# Fitting a minibinder to an N-acetyltransferase domain

Our target is a bacterial N-acetyltransferase domain-containing protein.

Target sequence: MQKFLESARLILRPWQETDRLPFYQLNADPAVMRYFPKCLTRTESDLLIDKCQAFIEQQGWGFWAVELKSEQRLIGMTGLHSQPDQFSFSPCTEIGWRLNKDYWGQGYATEAAQLALSFAFQTLNLKEVVAFTASINHPSQAVMKRLGMQYQQEFLHPALTADSILQKHVLYTIHQHDFSSDVCIA

Starting minibinder: MTESEIYFKLALEEFRRKNYYEAFIYFQKFFRAYRGEKGGNETDLSFFKPKSEDEFLAFDLYFGLLS

In silico complex, binder last:
């Protein structure tokens, strides 16, 4: 059973204790968390690690730690999460990513997400993967487009209210037969 | 207590025990039962407004607003 995924520059792997501080530092960064309801406390960041690790241990996949091989450093989180009933378009499998600001603009998000998509389509044999984000999160939508995902619709996030500028979300999808595993690795 | 209310309580119990995968499964059962019942709190999108930080973190396990 494969315990991690690997690209030219990145490893997607289970979480470890040395990830906690650098992951907290990125979750506390207002630039990184701009399109999320709040920055995370250390306790909330550690809880997110524990949640993600529990899923990886129980089912063999989830949101992985992203390690940059050249620096042997945690740079973010990328992976897949089941959305069985949360949304009008459920059941589906979501892909997501979040990287430390210092590593933006170098193709790492696309490279990490390409690995997760390859796992979804080739190992899990999923027919479709979705991504969604706040409609104002144009940087993440740019990554979705680079992955070959296509815009489908707007929706309102059921856990947010009209007070929030984050309530309106956009949904993108990619079908298994439209996926190419060799495009995003520069 | 309705079926959905039972599953919600079980989800919170598992979350408090740090059994996050099991908590997620009980939240899934909660939502399925709730949709079938239509008898939950059908108000102003505030339907799942958590009453404490603990409840918010448990609720976020399923919706992933902080992830």
């Amino acid at each position: 059973m494969q315990k991690f995924l690997e690209s030219a520059r990145l490893i997607l792997r289970p979480w470890q204790e040395t990830d906690r501080l650098p992951f907290y530092q990125l979750n506390a960064d207002p630039a990184v968390m701009r399109y999320f309801p709040k920055c995370l406390t250390r306790t909330e960041s550690d809880l997110l690690i524990d949640k993600c690790q529990a899923f990886i241990e129980q089912q063999g996949w989830g949101f992985w730690a992203v390690e940059l091989k050249s620096e042997q450093r945690l740079i973010g989180m990328t992976g897949l999460h089941s959305q069985p009933d949360q949304f009008s378009f459920s059941p589906c499998t979501e892909i997501g990513w979040r990287l430390n600001k210092d590593y933006w603009g170098q193709g790492y998000a696309t490279e990490a997400a390409q690995l997760a998509l390859s796992f979804a389509f080739q190992t899990l044999n999923l027919k479709e993967v979705v991504a969604f984000t706040a409609s104002i999160n144009h940087p993440s939508q740019a990554v979705m487009k680079r992955l070959g995902m296509q815009y489908q619709q707007e929706f309102l996030h059921p856990a947010l209210t009209a007070d929030s500028i984050l309530q309106k979300h956009v949904l993108y999808t990619i079908h298994q037969h439209d996926f190419s595993s060799d495009v995003c690795i520069a | 207590m309705t079926e959905s209310e039972i599953y919600f309580k079980l989800a919170l119990e598992e979350f408090r025990r740090k059994n996050y995968y099991e908590a997620f499964i009980y939240f899934q059962k909660f939502f399925r039962a709730y949709r079938g019942e239509k008898g939950g709190n059908e108000t102003d999108l505030s339907f799942f407004k958590p009453k404490s930080e603990d409840e918010f973190l448990a609720f976020d396990l399923y919706f992933g607003l902080l992830s």

The binder's Phe15, Tyr20, Tyr21, Leu57 and Leu61 lie along a target helix carrying Leu47, Lys51 and Phe55. Binder helix 2 also meets the target loop at Pro84 and Asp85, while the binder's tail reaches target Leu40 and Arg98.

Every structure and binding effect here is computed, not measured. Each variant makes its replacements in the running best, initially this starting binder.

## The binder's helices and tail

Problem: Binder Gln28 touches target Pro84, Leu61 touches target Lys51, and Leu66 touches target Pro37, Lys38 and Leu40. Could Q28K+L61E+L66M give a tighter hold?

Solution: No, the predicted hold is far looser. Glu61 forms a salt bridge with target Lys51 and Met66 trades target Lys38 for Phe36, but binder Arg35 loses its salt bridge and Ser67 its contacts. A charge pair may poorly replace leucine's packing, though no replacement is tested alone.

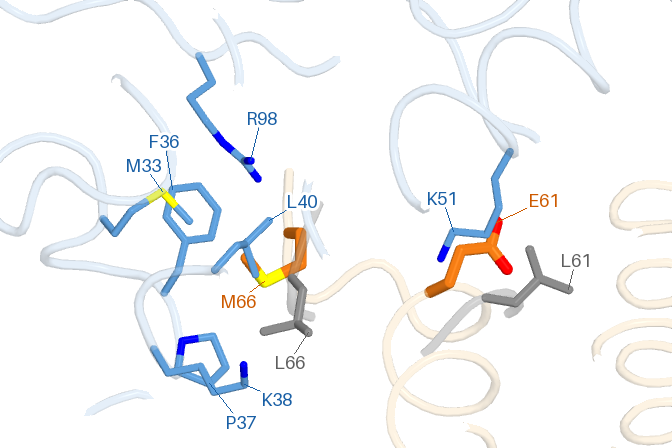
L66M and L61E near target Pro37, Leu40 and Lys51, with old side chains gray, new ones orange and target residues blue. In every panel, a dashed line is a polar contact in that particular model; the text follows the consensus of the predictions, so the two can differ.

Problem: Binder Tyr21 rests against target Phe55 and Gln58, Phe59 against target Ala159, and Leu66 beside target Leu40. Is binding lost with Y21F+F59M+L66E?

Solution: Yes, predicted binding declines. The pose shifts, Met59 makes no lasting contact, and Glu66 hydrogen-bonds to target His157 and His169. The added charge may draw the tail from its original seat.

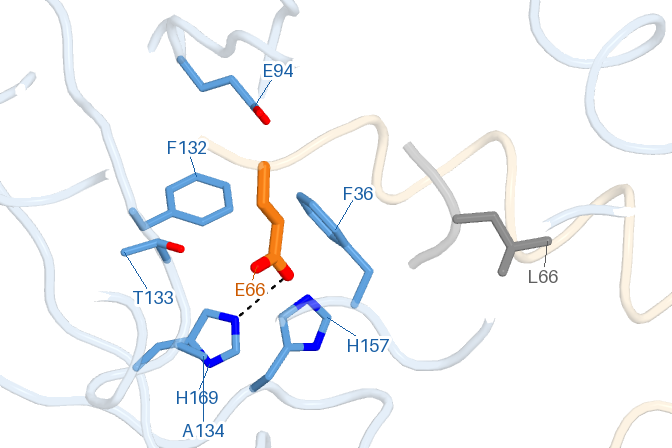
L66E near target Phe132, His157 and His169, with the old binder laid onto the new pose.

Problem: Binder Phe24 touches target Phe55, His81 and Pro84, while binder Gly36 and Phe56 have no stable partners. Should we expect F24S+G36K+F56R to leave binding intact, or change it?

Solution: Predicted binding changes greatly for the better, making this the running best. Ser24 touches only target Phe55, Arg56 forms a salt bridge with target Glu44, and binder Leu45 and Ser46 gain backbone hydrogen bonds to target Pro158. Reduced crowding and the new charge pair may both help.

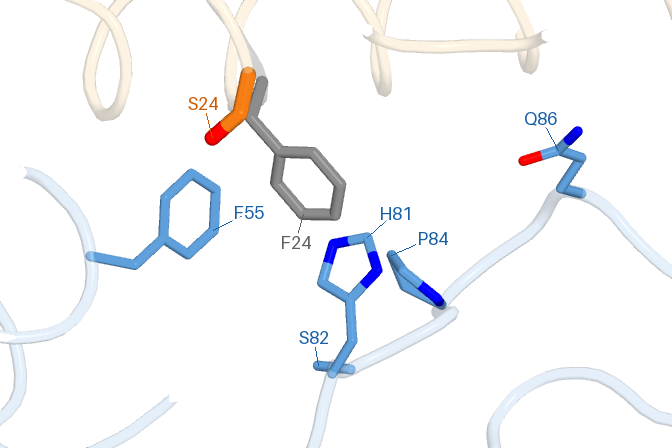
F24S near target Phe55, His81 and Pro84.

## Around target Lys51 and Asp85

Problem: Binder Leu61 now touches target Leu47, Leu48 and Lys51, Leu65 touches target Pro37, His157 and Leu160, and binder Lys9 has no regular partner. Against the running best, does K9R+L61V+L65F improve binding?

Solution: No, modelled binding declines. Val61 misses target Leu48, and Phe65 takes over binder Leu66's contacts with target Leu40 and Arg98. Valine may be too short, and the ring may displace the tail.

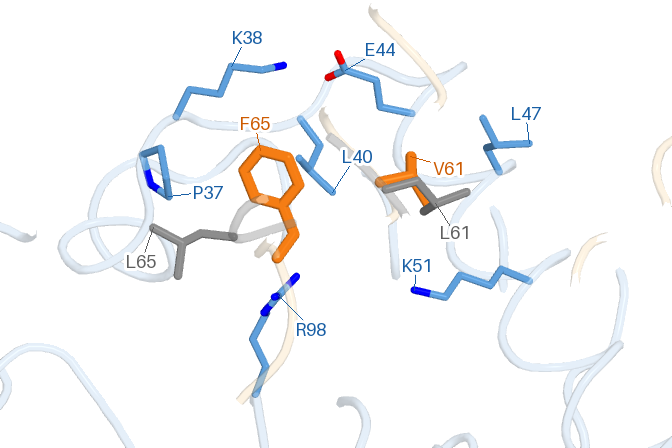
L65F and L61V near target Leu40, Leu47, Lys51 and Arg98.

Problem: Binder Gln28 meets target Pro84, Phe31 meets target Asp85 and Gln86, and Leu61 lies on the target helix. Could Q28R+F31W+L61V tighten the hold?

Solution: No, the computed hold is looser. Trp31 adds contact with target Pro158, but Val61 again misses target Leu48, and binder Ser67 loses its bond to target Arg98. Two setbacks sharing valine cast suspicion on it without isolating it.

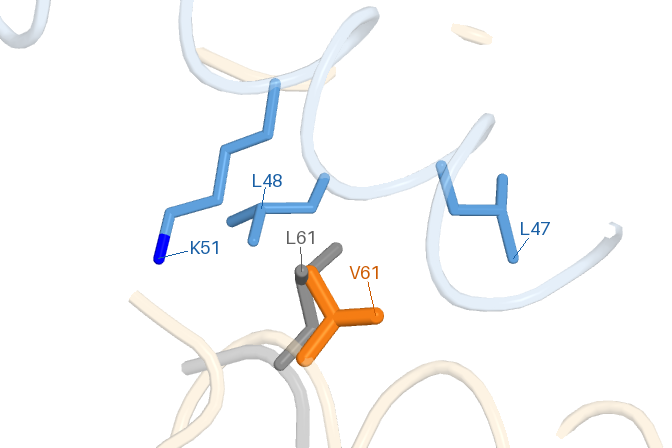
L61V beside target Leu47, Leu48 and Lys51.

Problem: Binder Arg32 forms a salt bridge with target Asp85. Is binding lost with R32H?

Solution: No, it is predicted to be preserved. His32 hydrogen-bonds to the same aspartate, suggesting that a salt bridge is dispensable here. The running best keeps arginine.

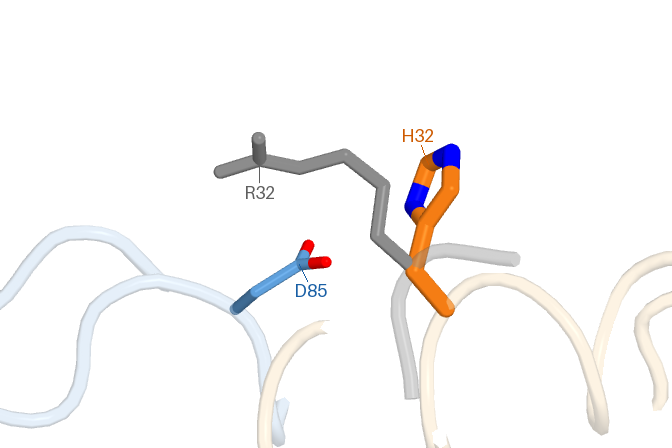
R32H beside target Asp85.

Problem: Binder Phe31 leans on target Asp85 and Gln86. Should F31L leave binding intact, or change it?

Solution: It leaves predicted binding intact. Leucine touches both residues too, so an aromatic ring seems unnecessary. With no clear gain, Phe31 stays.

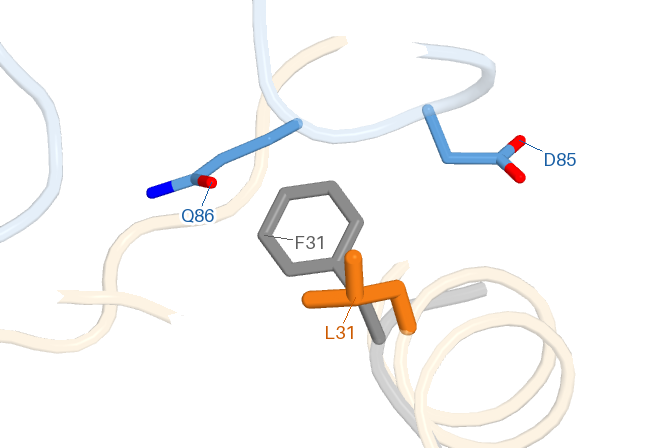
F31L beside target Asp85 and Gln86.

Problem: Binder Ser46 shares a backbone hydrogen bond with target Pro158, and binder Leu61 and Tyr62 both touch target Lys51. Does S46T+L61Y+Y62D bind better than the running best?

Solution: No, predicted binding falls sharply. Tyr61 keeps leucine's packing partners but loses its backbone bond to target Lys51, which now pairs with Asp62. The pose shifts and Thr46 disengages. Extra bulk at binder position 61 may unsettle the fit, although either other replacement could contribute.

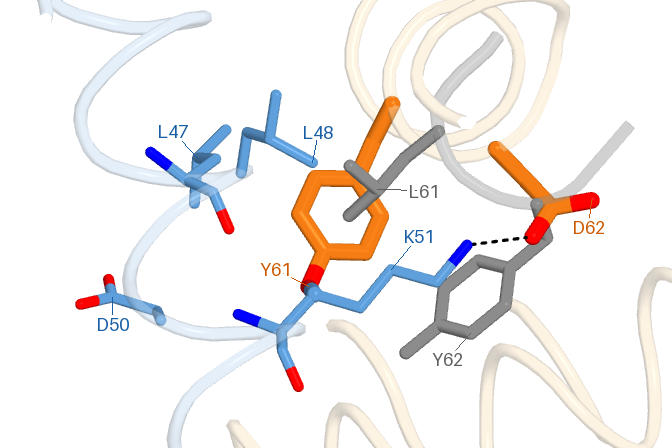
L61Y and Y62D near target Leu47, Leu48 and Lys51.

## Binder helix 3 and the tail

Problem: Binder Phe63 now engages only through a backbone hydrogen bond to target Gln86. Could F63T give a tighter hold?

Solution: Yes, the predicted hold is tighter, and this becomes the running best. Thr63 sits against target Ala159 in place of that bond. A small side chain probably fits beside this loop more easily than a ring with no packing partner.

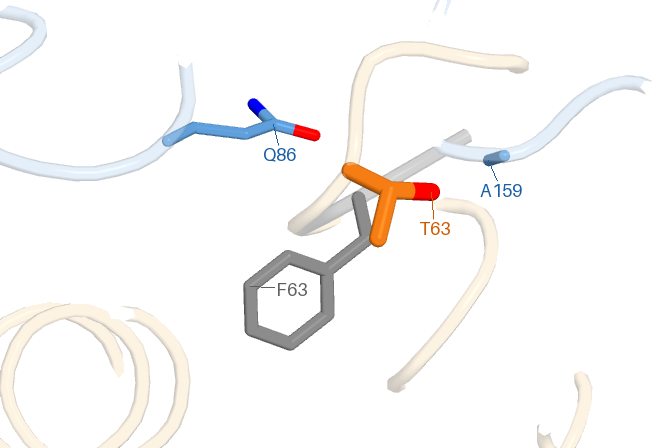
F63T near target Gln86 and Ala159.

Problem: Binder Leu61 lies on the target helix, Leu65 on target Ala159 and Leu160, and Leu66 on target Leu40 and Glu44. Is binding lost with L61E+L65A+L66F?

Solution: Yes, computed binding declines steeply. No reliable pose emerges, so new contacts cannot be read. Changing three leucines together plausibly disrupts too much hydrophobic packing.

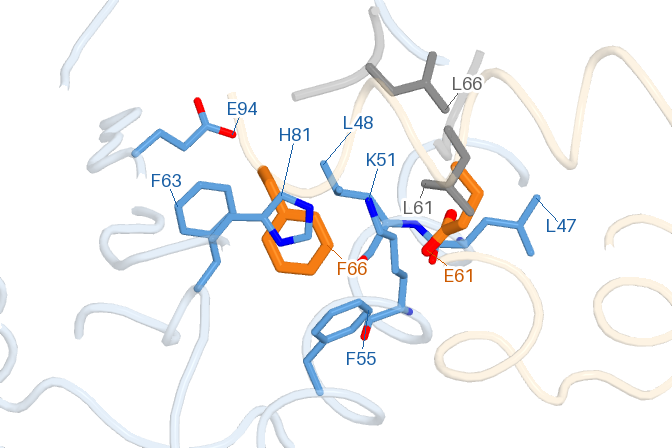
L66F and L61E near target Leu48, Lys51 and Phe55, with the variant laid onto the earlier design's pose.

Problem: Binder Tyr20 touches target Leu47, Asp50 and Lys51, Tyr62 touches that same lysine, and Ser67 meets target Leu48 and Arg98. Should we expect Y20F+Y62F+S67F to preserve binding, or change it?

Solution: Modelled binding is about the same, and the running best stands. Phe20 and Phe62 keep the old contacts, suggesting that the hydroxyls matter little. Phe67 additionally reaches target Phe63, Met77, Gly96 and Trp97; the contacts do not explain why this brings no gain.

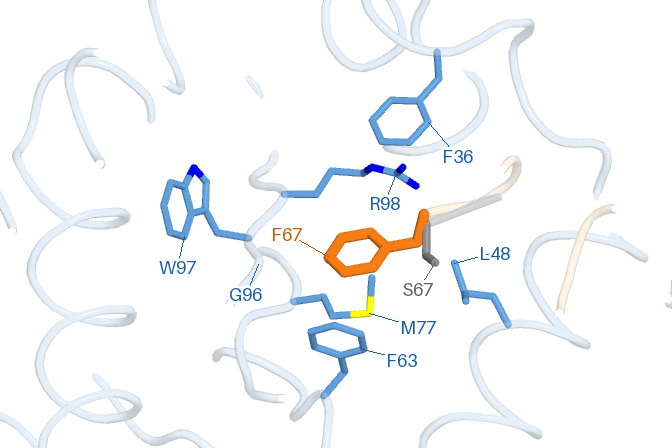
S67F among target Leu48, Phe63, Met77, Trp97 and Arg98.

## Binder helix 2 and the loops

Problem: Binder Asp44 only grazes target Pro158, and binder Tyr34 and Lys38 make no consistent contact. Does Y34F+K38I+D44Y improve on the running best?

Solution: Yes, predicted binding improves, and all three replacements carry forward. Tyr44 rests on target Pro158 and hydrogen-bonds to the backbone of target Gln86. Binder Arg35 and Glu42 gain bonds to the target backbone at Gln86 and Leu156, respectively. Since Phe34 and Ile38 remain unengaged, a tyrosine linking two target loops is the likeliest explanation, though it is not tested alone.

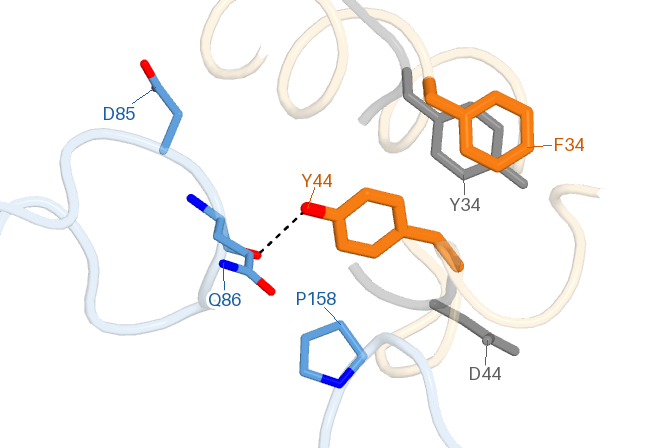
D44Y and Y34F with target Asp85, Gln86 and Pro158.

Problem: Binder Gln28, Glu42 and Tyr44 hydrogen-bond to the target backbone at Asp85, Leu156 and Gln86, respectively. Could Q28F+E42H+Y44R tighten the hold?

Solution: No, the expected hold is looser. Phe28 packs without a hydrogen bond, His42 switches to target Gln86, Phe87 and Ser88, and Arg44 scarcely reaches target Pro158. The new contacts apparently fail to make up for the old network.

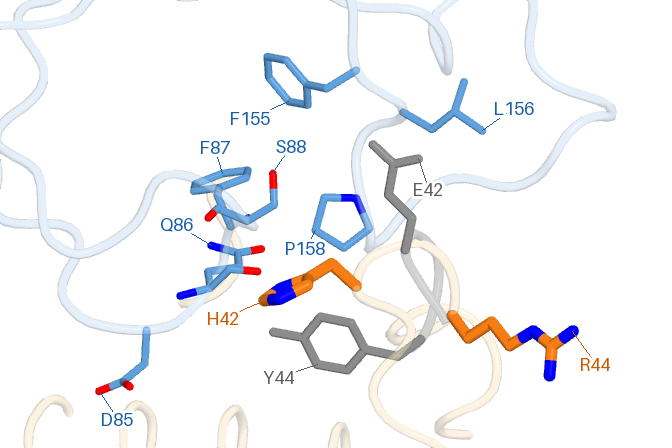
E42H and Y44R near target Gln86, Phe87, Leu156 and Pro158.

Problem: Binder Phe31 and Arg35 engage target Asp85 and Gln86, while binder Leu66 meets target Leu40, Glu44 and Arg98. Is binding lost with F31W+R35K+L66Q?

Solution: Yes, predicted binding drops greatly, and the binder cannot be placed with confidence. Polar glutamine may suit leucine's site poorly, and lysine may not reproduce arginine's hydrogen bonds.

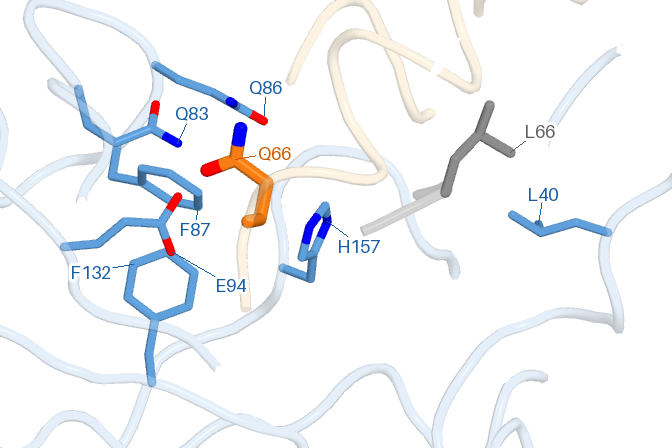
L66Q with target Leu40, Gln86 and His157, the variant laid onto the earlier design's pose.

Problem: Binder Tyr20 covers target Leu47, Asp50, Lys51 and Ala54, Arg35 bonds to target Asp85 and Gln86, and Leu66 rests on target Leu40 and Glu44. Should Y20N+R35N+L66G leave binding intact, or change it?

Solution: Computed binding changes much for the worse, and the pose is too uncertain to interpret. All three side chains shrink, probably weakening separate parts of the interface at once.

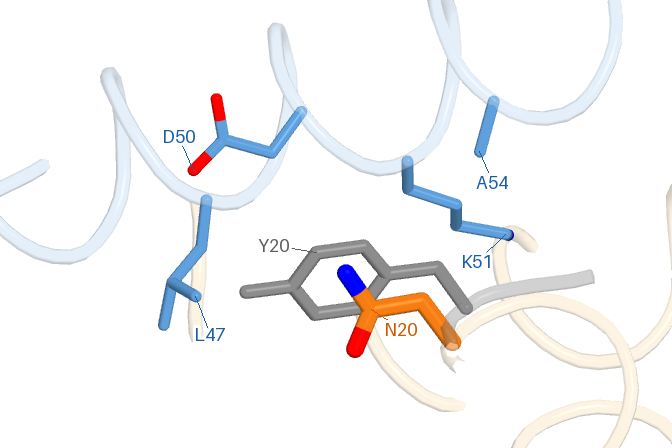
Y20N near target Leu47, Asp50, Lys51 and Ala54, with the variant laid onto the earlier design's pose.

## The whole interface

The best design overall carries F24S+G36K+F56R, F63T and Y34F+K38I+D44Y. It is predicted to bind far better than the start, with a confidently modelled interface.

Final sequence: MTESEIYFKLALEEFRRKNYYEASIYFQKFFRAFRKEIGGNETYLSFFKPKSEDERLAFDLYTGLLS

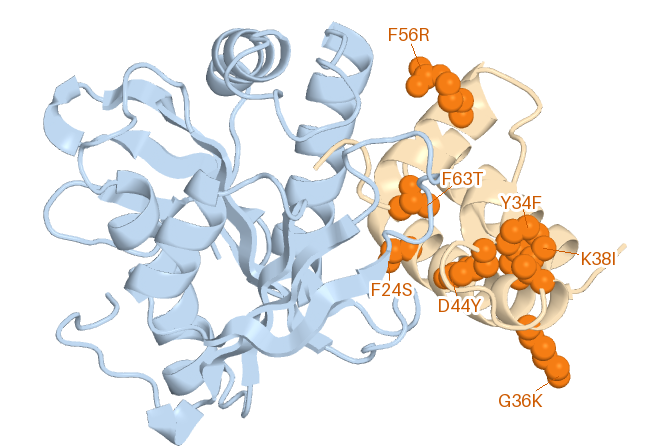
The final complex, with the target pale blue, the binder pale orange and side chains that differ from the start as orange spheres.

What does this target want? Along its helix, the predictions favor a binder with an aromatic ring at 20, leucine at 61, and a small residue at 24 together with arginine at 56, which faces target Glu44. In the tail they favor Leu65 and Leu66, with backbone bonds from binder positions 66 and 67 to target Arg98.

Against the target's loops, they favor binder Gln28, Arg35, Glu42 and Tyr44 bonding to exposed backbone, and a compact threonine at 63. Binder position 31 accepts leucine, and 32 accepts histidine.

The predictions disfavor variants that put charged, shorter or bulkier residues at binder position 61, give up the tail leucines, or dismantle the loop hydrogen bonds. Most of these preferences rest on grouped replacements, with only positions 31, 32 and 63 tested alone.